Engineer: The target is Lipocalin 8 from Boreoeutheria.

Target sequence: MEARLLVVVCRLVLEFLLQAESTRVELVPEKIAGFWKEVAVASDQNLVLKAQRRVEGLFLTFSGRNVTVKAVYNSSGSCMTERSVGSERDAAGEFAFPGNREIHVMDTDYERYTILKLSVLWQGTNFHVLKYFTRSLENEDEPGFWRFREMTADQGLYMLARHGRCAELLKEGLV

Starting minibinder: QTILEKFLRYFAMMVLQFFGAPPGPEDIREFFELLKEENDDDEDREKLERMFQAMLKLAEKGAMDNYDFDEIEKKLQEALQ

A model of the two together, with the target as the first chain:
């Protein structure tokens, strides 16, 4: 009698876990296409947080299984752009780039925010930073930032400036 | 951990901040100055200077454009011998 109850409970727990996994919302990567402003960076390495030059924004375009990332940054008073092309791995929202680099989409609502993990694999060690992006040029409070801080609660935080000239140009299509 | 290993860890993290934007000479100099601030040992600072010169040579060859960490590590090891 007790053995039968244990089997039933284990089956119910297993069925619940299988149903929870099957109801997970699948990421639709092409819906994060377009402009994203970099708002915050989290790292457990203070030296990384002290760096002065930073990317201000990204523009994402999708073609087949490929994503093109156009990054914009200020270099000596000029707005420079760089392009990288990545390919989607088997898991949706995971993109591989040259140099053993990866972008993982950690969370997004598509319309307001995206949380990306940027990583590189070197000698079996994964190095990464987490970044918070918004569609808006204004740094607004919203539930996505709370999720970002929950993910990065034990890490240092760097907040980018509210006004990014190069991010504005990228959003307007002028770079 | 050795000064070379410390440099390579921070360089990888710094490169990720620029995503898609290869580091230029000013970025490389900034990385070395940040490391010098955290390392007071004269021997380690001399090693950092030698690694800085090797990194400038790698930049001239375009090795930084594809983030070839194995080639970078090899050249830095040679510079420290």
């Amino acid at each position: 009698m007790e053995a039968r109850l244990l089997v039933v409970v284990c089956r119910l727990v297993l069925e619940f876990l299988l149903q929870a996994e099957s109801t997970r919302v699948e990421l639709v990567p092409e819906k994060i296409a377009g402009f994203w402003k970099e708002v915050a960076v989290a790292s457990d390495q203070n030296l990384v947080l002290k760096a002065q030059r930073r990317v201000e924004g990204l523009f994402l375009t999708f073609s087949g299984r490929n994503v093109t990332v156009k990054a914009v940054y200020n270099s000596s008073g000029s707005c420079m752009t760089e392009r990288s092309v990545g390919s989607e791995r088997d898991a949706a929202g995971e993109f591989a780039f040259p140099g053993n680099r990866e972008i993982h989409v950690m969370d997004t609502d598509y319309e307001r925010y995206t949380i990306l993990k940027l990583s590189v694999l070197w000698q079996g060690t994964n190095f990464h930073v987490l970044k918070y992006f918004t569609r808006s040029l204004e740094n607004e409070d919203e539930p996505g930032f709370w999720r970002f801080r929950e993910m990065t609660a034990d890490q240092g935080l760097y907040m980018l400036a509210r006004h990014g000239r190069c991010a504005e140009l990228l959003k307007e299509g002028l770079v | 951990q050795t000064i070379l290993e410390k440099f390579l860890r921070y360089f990888a993290m710094m490169v990720l901040q620029f995503f898609g934007a290869p580091p230029g000479p000013e970025d490389i100099r900034e990385f070395f100055e940040l490391l010098k601030e955290e390392n007071d040992d004269d021997e380690d600072r001399e090693k950092l200077e030698r690694m800085f010169q090797a990194m400038l040579k790698l930049a001239e060859k375009g090795a930084m454009d594809n983030y070839d960490f194995d080639e970078i590590e090899k050249k830095l090891q040679e510079a420290l011998q």

Analyst: Every structure and outcome here is a model's prediction, untested by experiment.

Engineer: Binder Q17 hydrogen-bonds to target V48, R54 and K131, and binder E30 touches target A51 and Q52. Before I order Q17D/E30S, does it hurt binding?

Analyst: No, it's predicted to be essentially neutral, so we keep the starting design. D17 forms salt bridges with target R54 and K131 but sits near the target's acidic E38, while S30 only grazes Q52. Gains and losses may cancel.

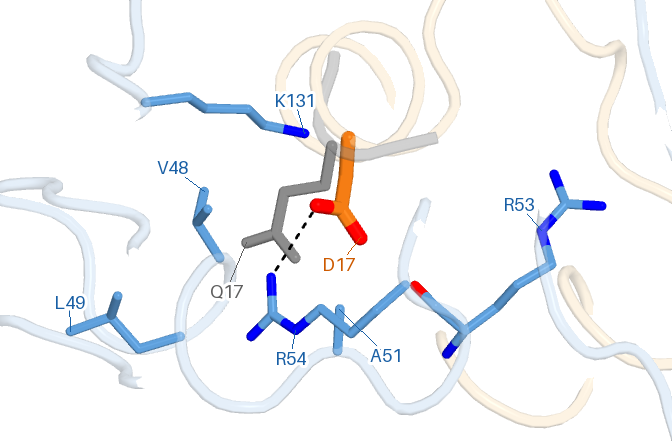
Q17D near target V48, R54 and K131, with the old side chain gray, the new orange and target residues blue. Only one of the repeated predictions is pictured each time, with dashes for its possible hydrogen bonds; some don't hold up in repeat predictions, and the text doesn't count them.

Engineer: Should I prioritize L34I/E73D? L34 rests against target L47 and K50; E73 meets target W122 and hydrogen-bonds to Q123.

Analyst: No particular reason; predicted binding is about the same. I34 keeps L47, and the shorter D73 hardly reaches Q123, so the lost contacts seem dispensable here.

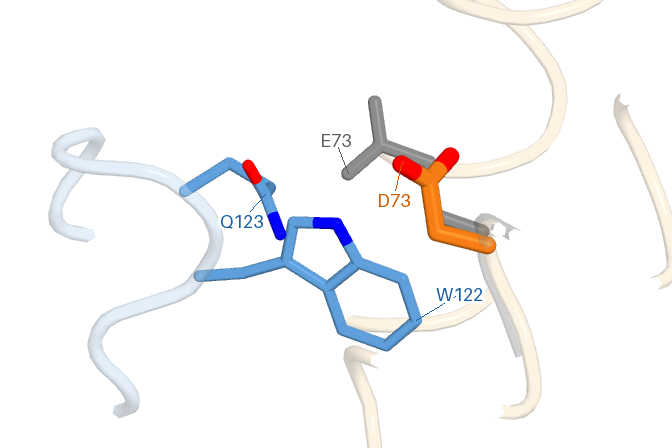
E73D beside target W122 and Q123.

Engineer: E30 hydrogen-bonds to target Q52's backbone, and Y67 lies against target R101. What's the effect of E30M/Y67W?

Analyst: Neutral, computationally. M30 loses that bond but still covers A51 and Q52, and W67 offers R101 another aromatic face.

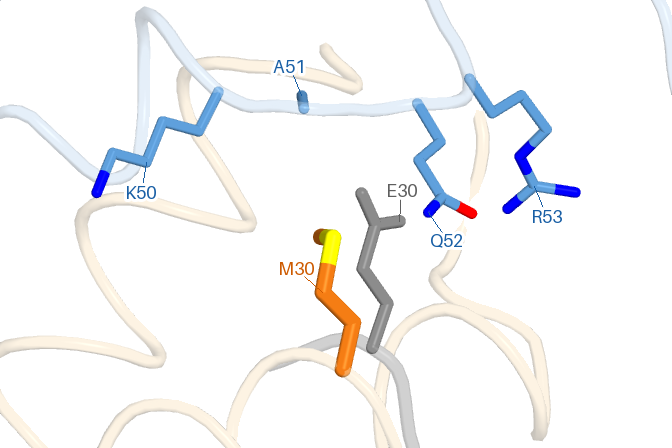
E30M beside target A51 and Q52.

Engineer: Y10 contacts target Q45 and L47, while G20 skims target E82 through S84 and R101. Would Y10D/G20S bind better or worse?

Analyst: Neither, it's expected to be similar. D10 retains L47, and the small S20 makes only glancing contacts.

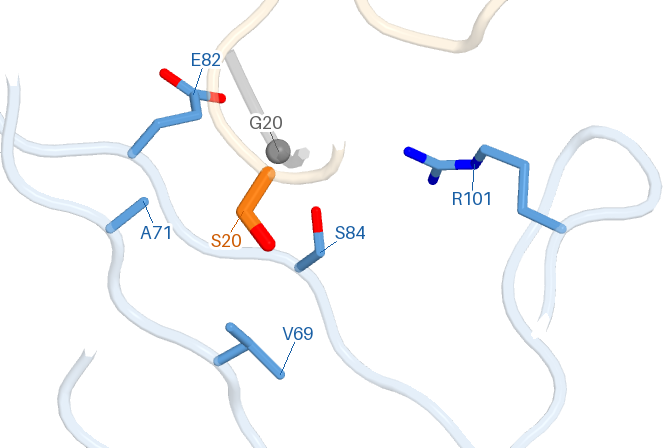
G20S near target A71, E82 and S84.

Engineer: R9 leans on target F127, and P22 on target E82. Does R9N/P22L hurt binding?

Analyst: No, it's modelled as roughly neutral. Both replacements keep those partners, and the starting design remains the current lead.

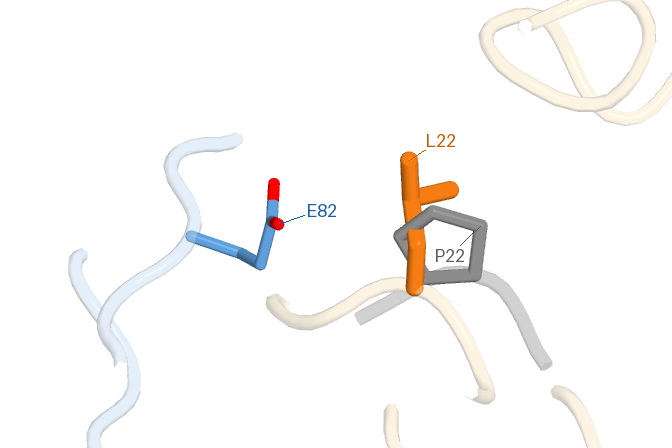
P22L beside target E82.

Engineer: Is M13L/Q17N a priority? M13 touches target Q45, V48 and F127 through V129, and Q17 has the hydrogen bonds you mentioned making way for alternatives.

Analyst: Yes, predicted binding rises, and this variant becomes the current lead. L13 keeps Q45, V48 and F127. N17 gives up the bonds to V48 and R54 but holds K131 through both backbone and side chain. Shorter residues may fit more neatly, though neither earns the credit alone.

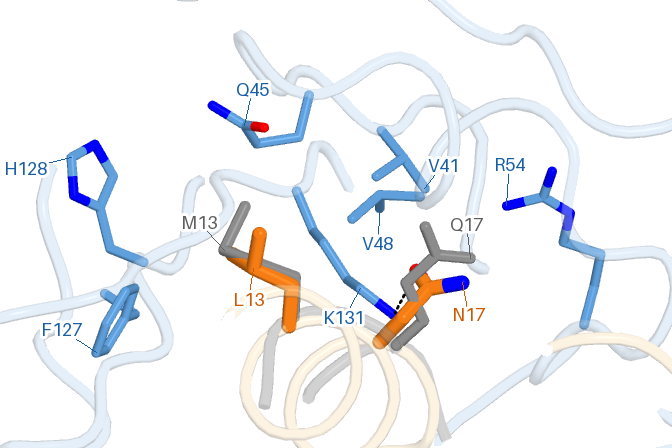
Q17N and M13L among target Q45, V48, F127 and K131.

Engineer: P23 brushes target R53, and L34 now touches just target L47. What's the effect of P23D/L34I?

Analyst: Negative, by prediction, so we drop it. I34 keeps L47, but D23 has no lasting contact, and binder A21 and P22 lose target E82. Since L34I appeared in a neutral variant, I suspect the missing proline loosens the loop.

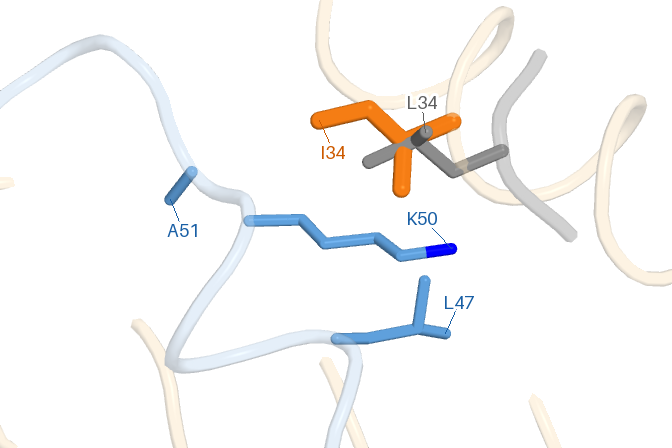
L34I near target L47, K50 and A51.

Engineer: A12 sits against target F127, while D42, in the binder's third helix, is clear of the target. Better or worse after A12V/D42P?

Analyst: Far better in the model, making it the current lead. V12 reaches both W122 and F127, plausibly filling hydrophobic space beside those rings. P42 makes no steady contact but could contribute by stiffening the backbone.

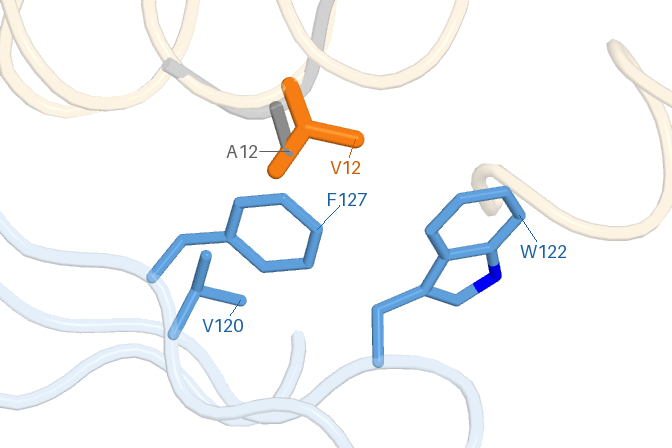
A12V beside target V120, W122 and F127.

Engineer: In this lead's second helix, F31 touches target L47, and E38 forms a salt bridge with target K50. Would F31P/E38A hurt?

Analyst: Yes, predicted binding suffers. Neither replacement holds on to the target, and proline may also distort the helix.

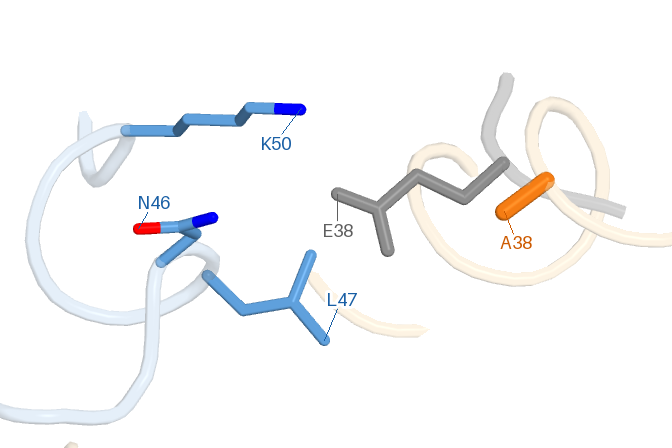
E38A near target L47 and K50.

Engineer: With V12 against target W122 and F127, and F31 against target L47, should I prioritize V12L/F31V?

Analyst: No, computed binding falls. L12 adds target V120, but V31 loses L47. Leucine may be too bulky, or the phenylalanine may be missed; this pair can't distinguish them.

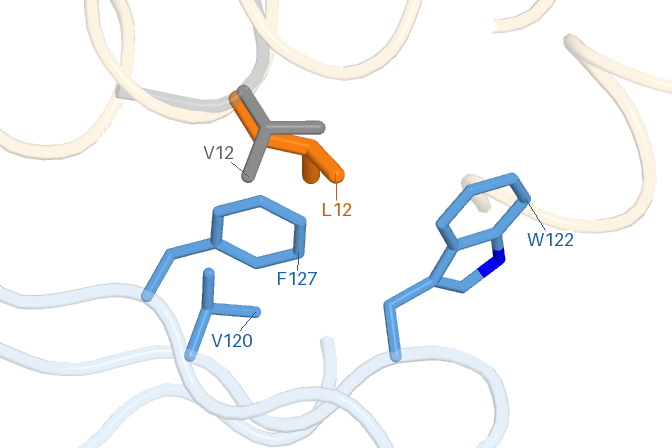
V12L beside target V120, W122 and F127.

Engineer: F69 and E73, in the fourth helix, both contact target W122, and E73 bonds to Q123. What does F69L/E73S do?

Analyst: The predicted effect is strongly negative. L69 still touches W122, but S73 scarcely does and loses Q123. Shortening E73 was tolerated earlier, which points tentatively to F69's aromatic ring.

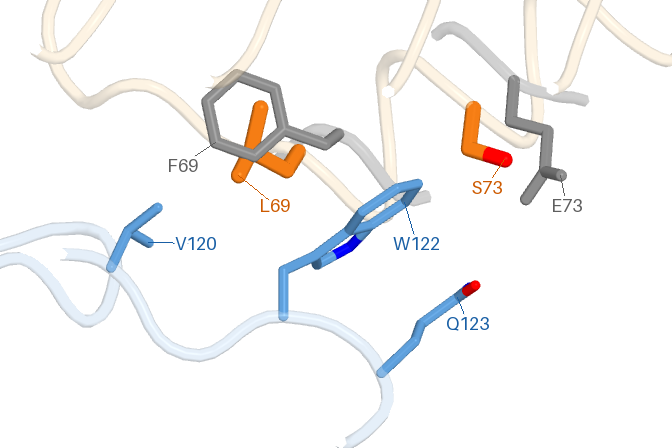
F69L and E73S near target V120, W122 and Q123.

Engineer: P22 now only grazes target R53 and E82, and loop residue N66 has no steady partner. Would P22D/N66V bind better or worse?

Analyst: Better, the model says, and it replaces the current lead. D22 makes a backbone hydrogen bond with E82, though their negative charges lie close. V66 stays off the target, while binder F19 regains target F97 and R101. The loop may settle more favorably, but the contacts don't fully explain the gain.

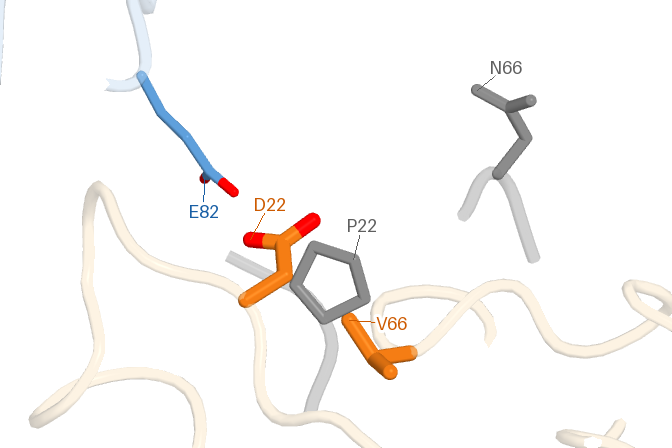
P22D and N66V, with target E82.

Engineer: Here L34 rests on target K50, and E49 is off the interface. Before I order L34Q/E49K, does it weaken binding?

Analyst: Yes, badly, according to the prediction. Neither new residue keeps a target contact, and binder M14, A21 and E30 each lose one. Making position 34 polar may unsettle the second helix, though the charge reversal at 49 could matter too.

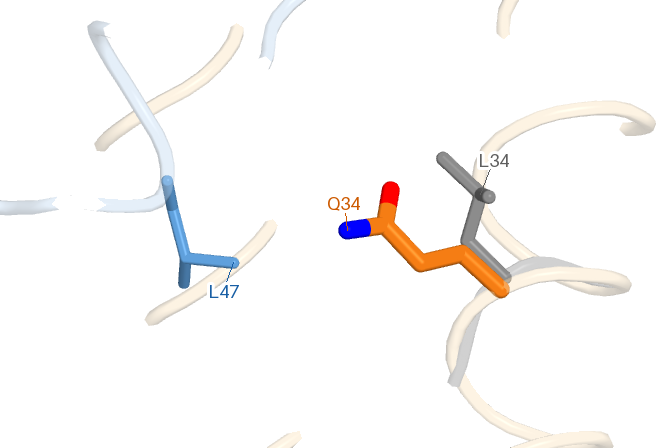
L34Q near target L47, with the old binder laid onto the new pose.

Engineer: L16 nestles among target L118, S119, V120, F127 and H128. A21 touches target Y73 and makes a backbone bond with R53. Should I prioritize L16A/A21I?

Analyst: No, expected binding falls sharply. The binder shifts, leaving A16 and I21 near target L6 and L5. Alanine probably can't fill leucine's hydrophobic site, although I21 might also interfere.

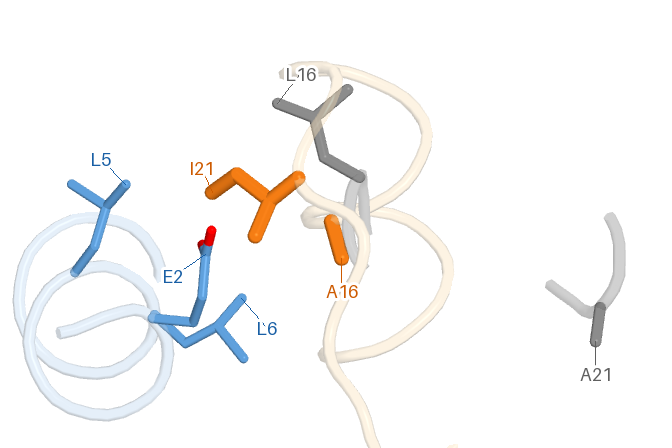
L16A and A21I near target E2, L5 and L6, with the old binder laid onto the new pose.

Engineer: F31 now lacks a steady target contact, while Y67 lies against target R101 and hydrogen-bonds to it. Your word on F31V/Y67E?

Analyst: Negative, as modelled. V31 just brushes target L47, and E67 meets G99 instead of pairing with R101. An aromatic face may suit that arginine better. However, every variant replacing F31 fares worse, so it may support the binder's own fold.

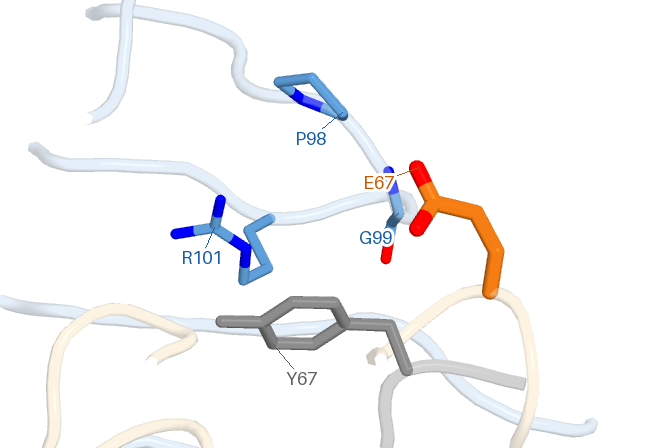
Y67E near target G99 and R101.

Engineer: L13 contacts target Q45, V48 and F127, and A21 sits by target R53 and Y73. Better or worse after L13N/A21F?

Analyst: Worse, apparently, in the prediction. N13 keeps only Q45, probably being too polar for the rest. F21 spreads onto target V55, A71, T81 and E82, but binder D22 loses its bond to E82, so a broader footprint needn't help.

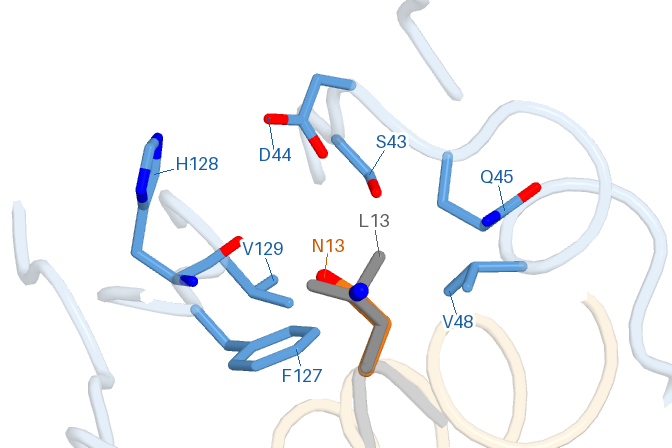
L13N near target Q45, V48 and F127.

Engineer: Which design comes out best overall?

Analyst: The one carrying A12V/M13L/Q17N/P22D/D42P/N66V. It has a confidently modelled interface and is predicted to bind far better than the start.

Final sequence: QTILEKFLRYFVLMVLNFFGADPGPEDIREFFELLKEENDDPEDREKLERMFQAMLKLAEKGAMDVYDFDEIEKKLQEALQ

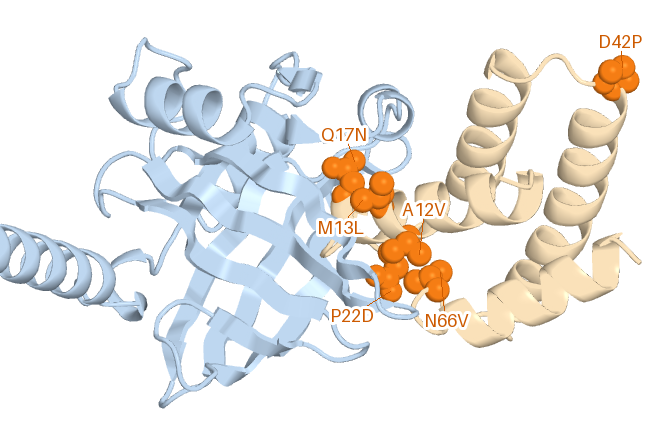
The final complex, with the target pale blue, the binder pale orange and side chains differing from the start as orange spheres.

Engineer: So what does this target want from a binder?

Analyst: The predictions favor a hydrophobic first helix, with binder V12, L13 and L16 covering target V48, L118, V120, W122 and F127, and a small polar N17 bonding to target K131. They favor aromatics around that core: binder F19 by target F97 and I103, Y67 against target R101, and F69 against target W122. In the second helix, binder F31 and a hydrophobic residue at 34 seem worth keeping, as does E38 opposite target K50. Binder positions 9, 10 and 30 look tolerant.

They disfavor shrinking L16 or F69, making 13 or 34 polar, enlarging A21, and replacing P23 or F31. Because the mutations come in pairs, each of these single-position lessons remains an inference.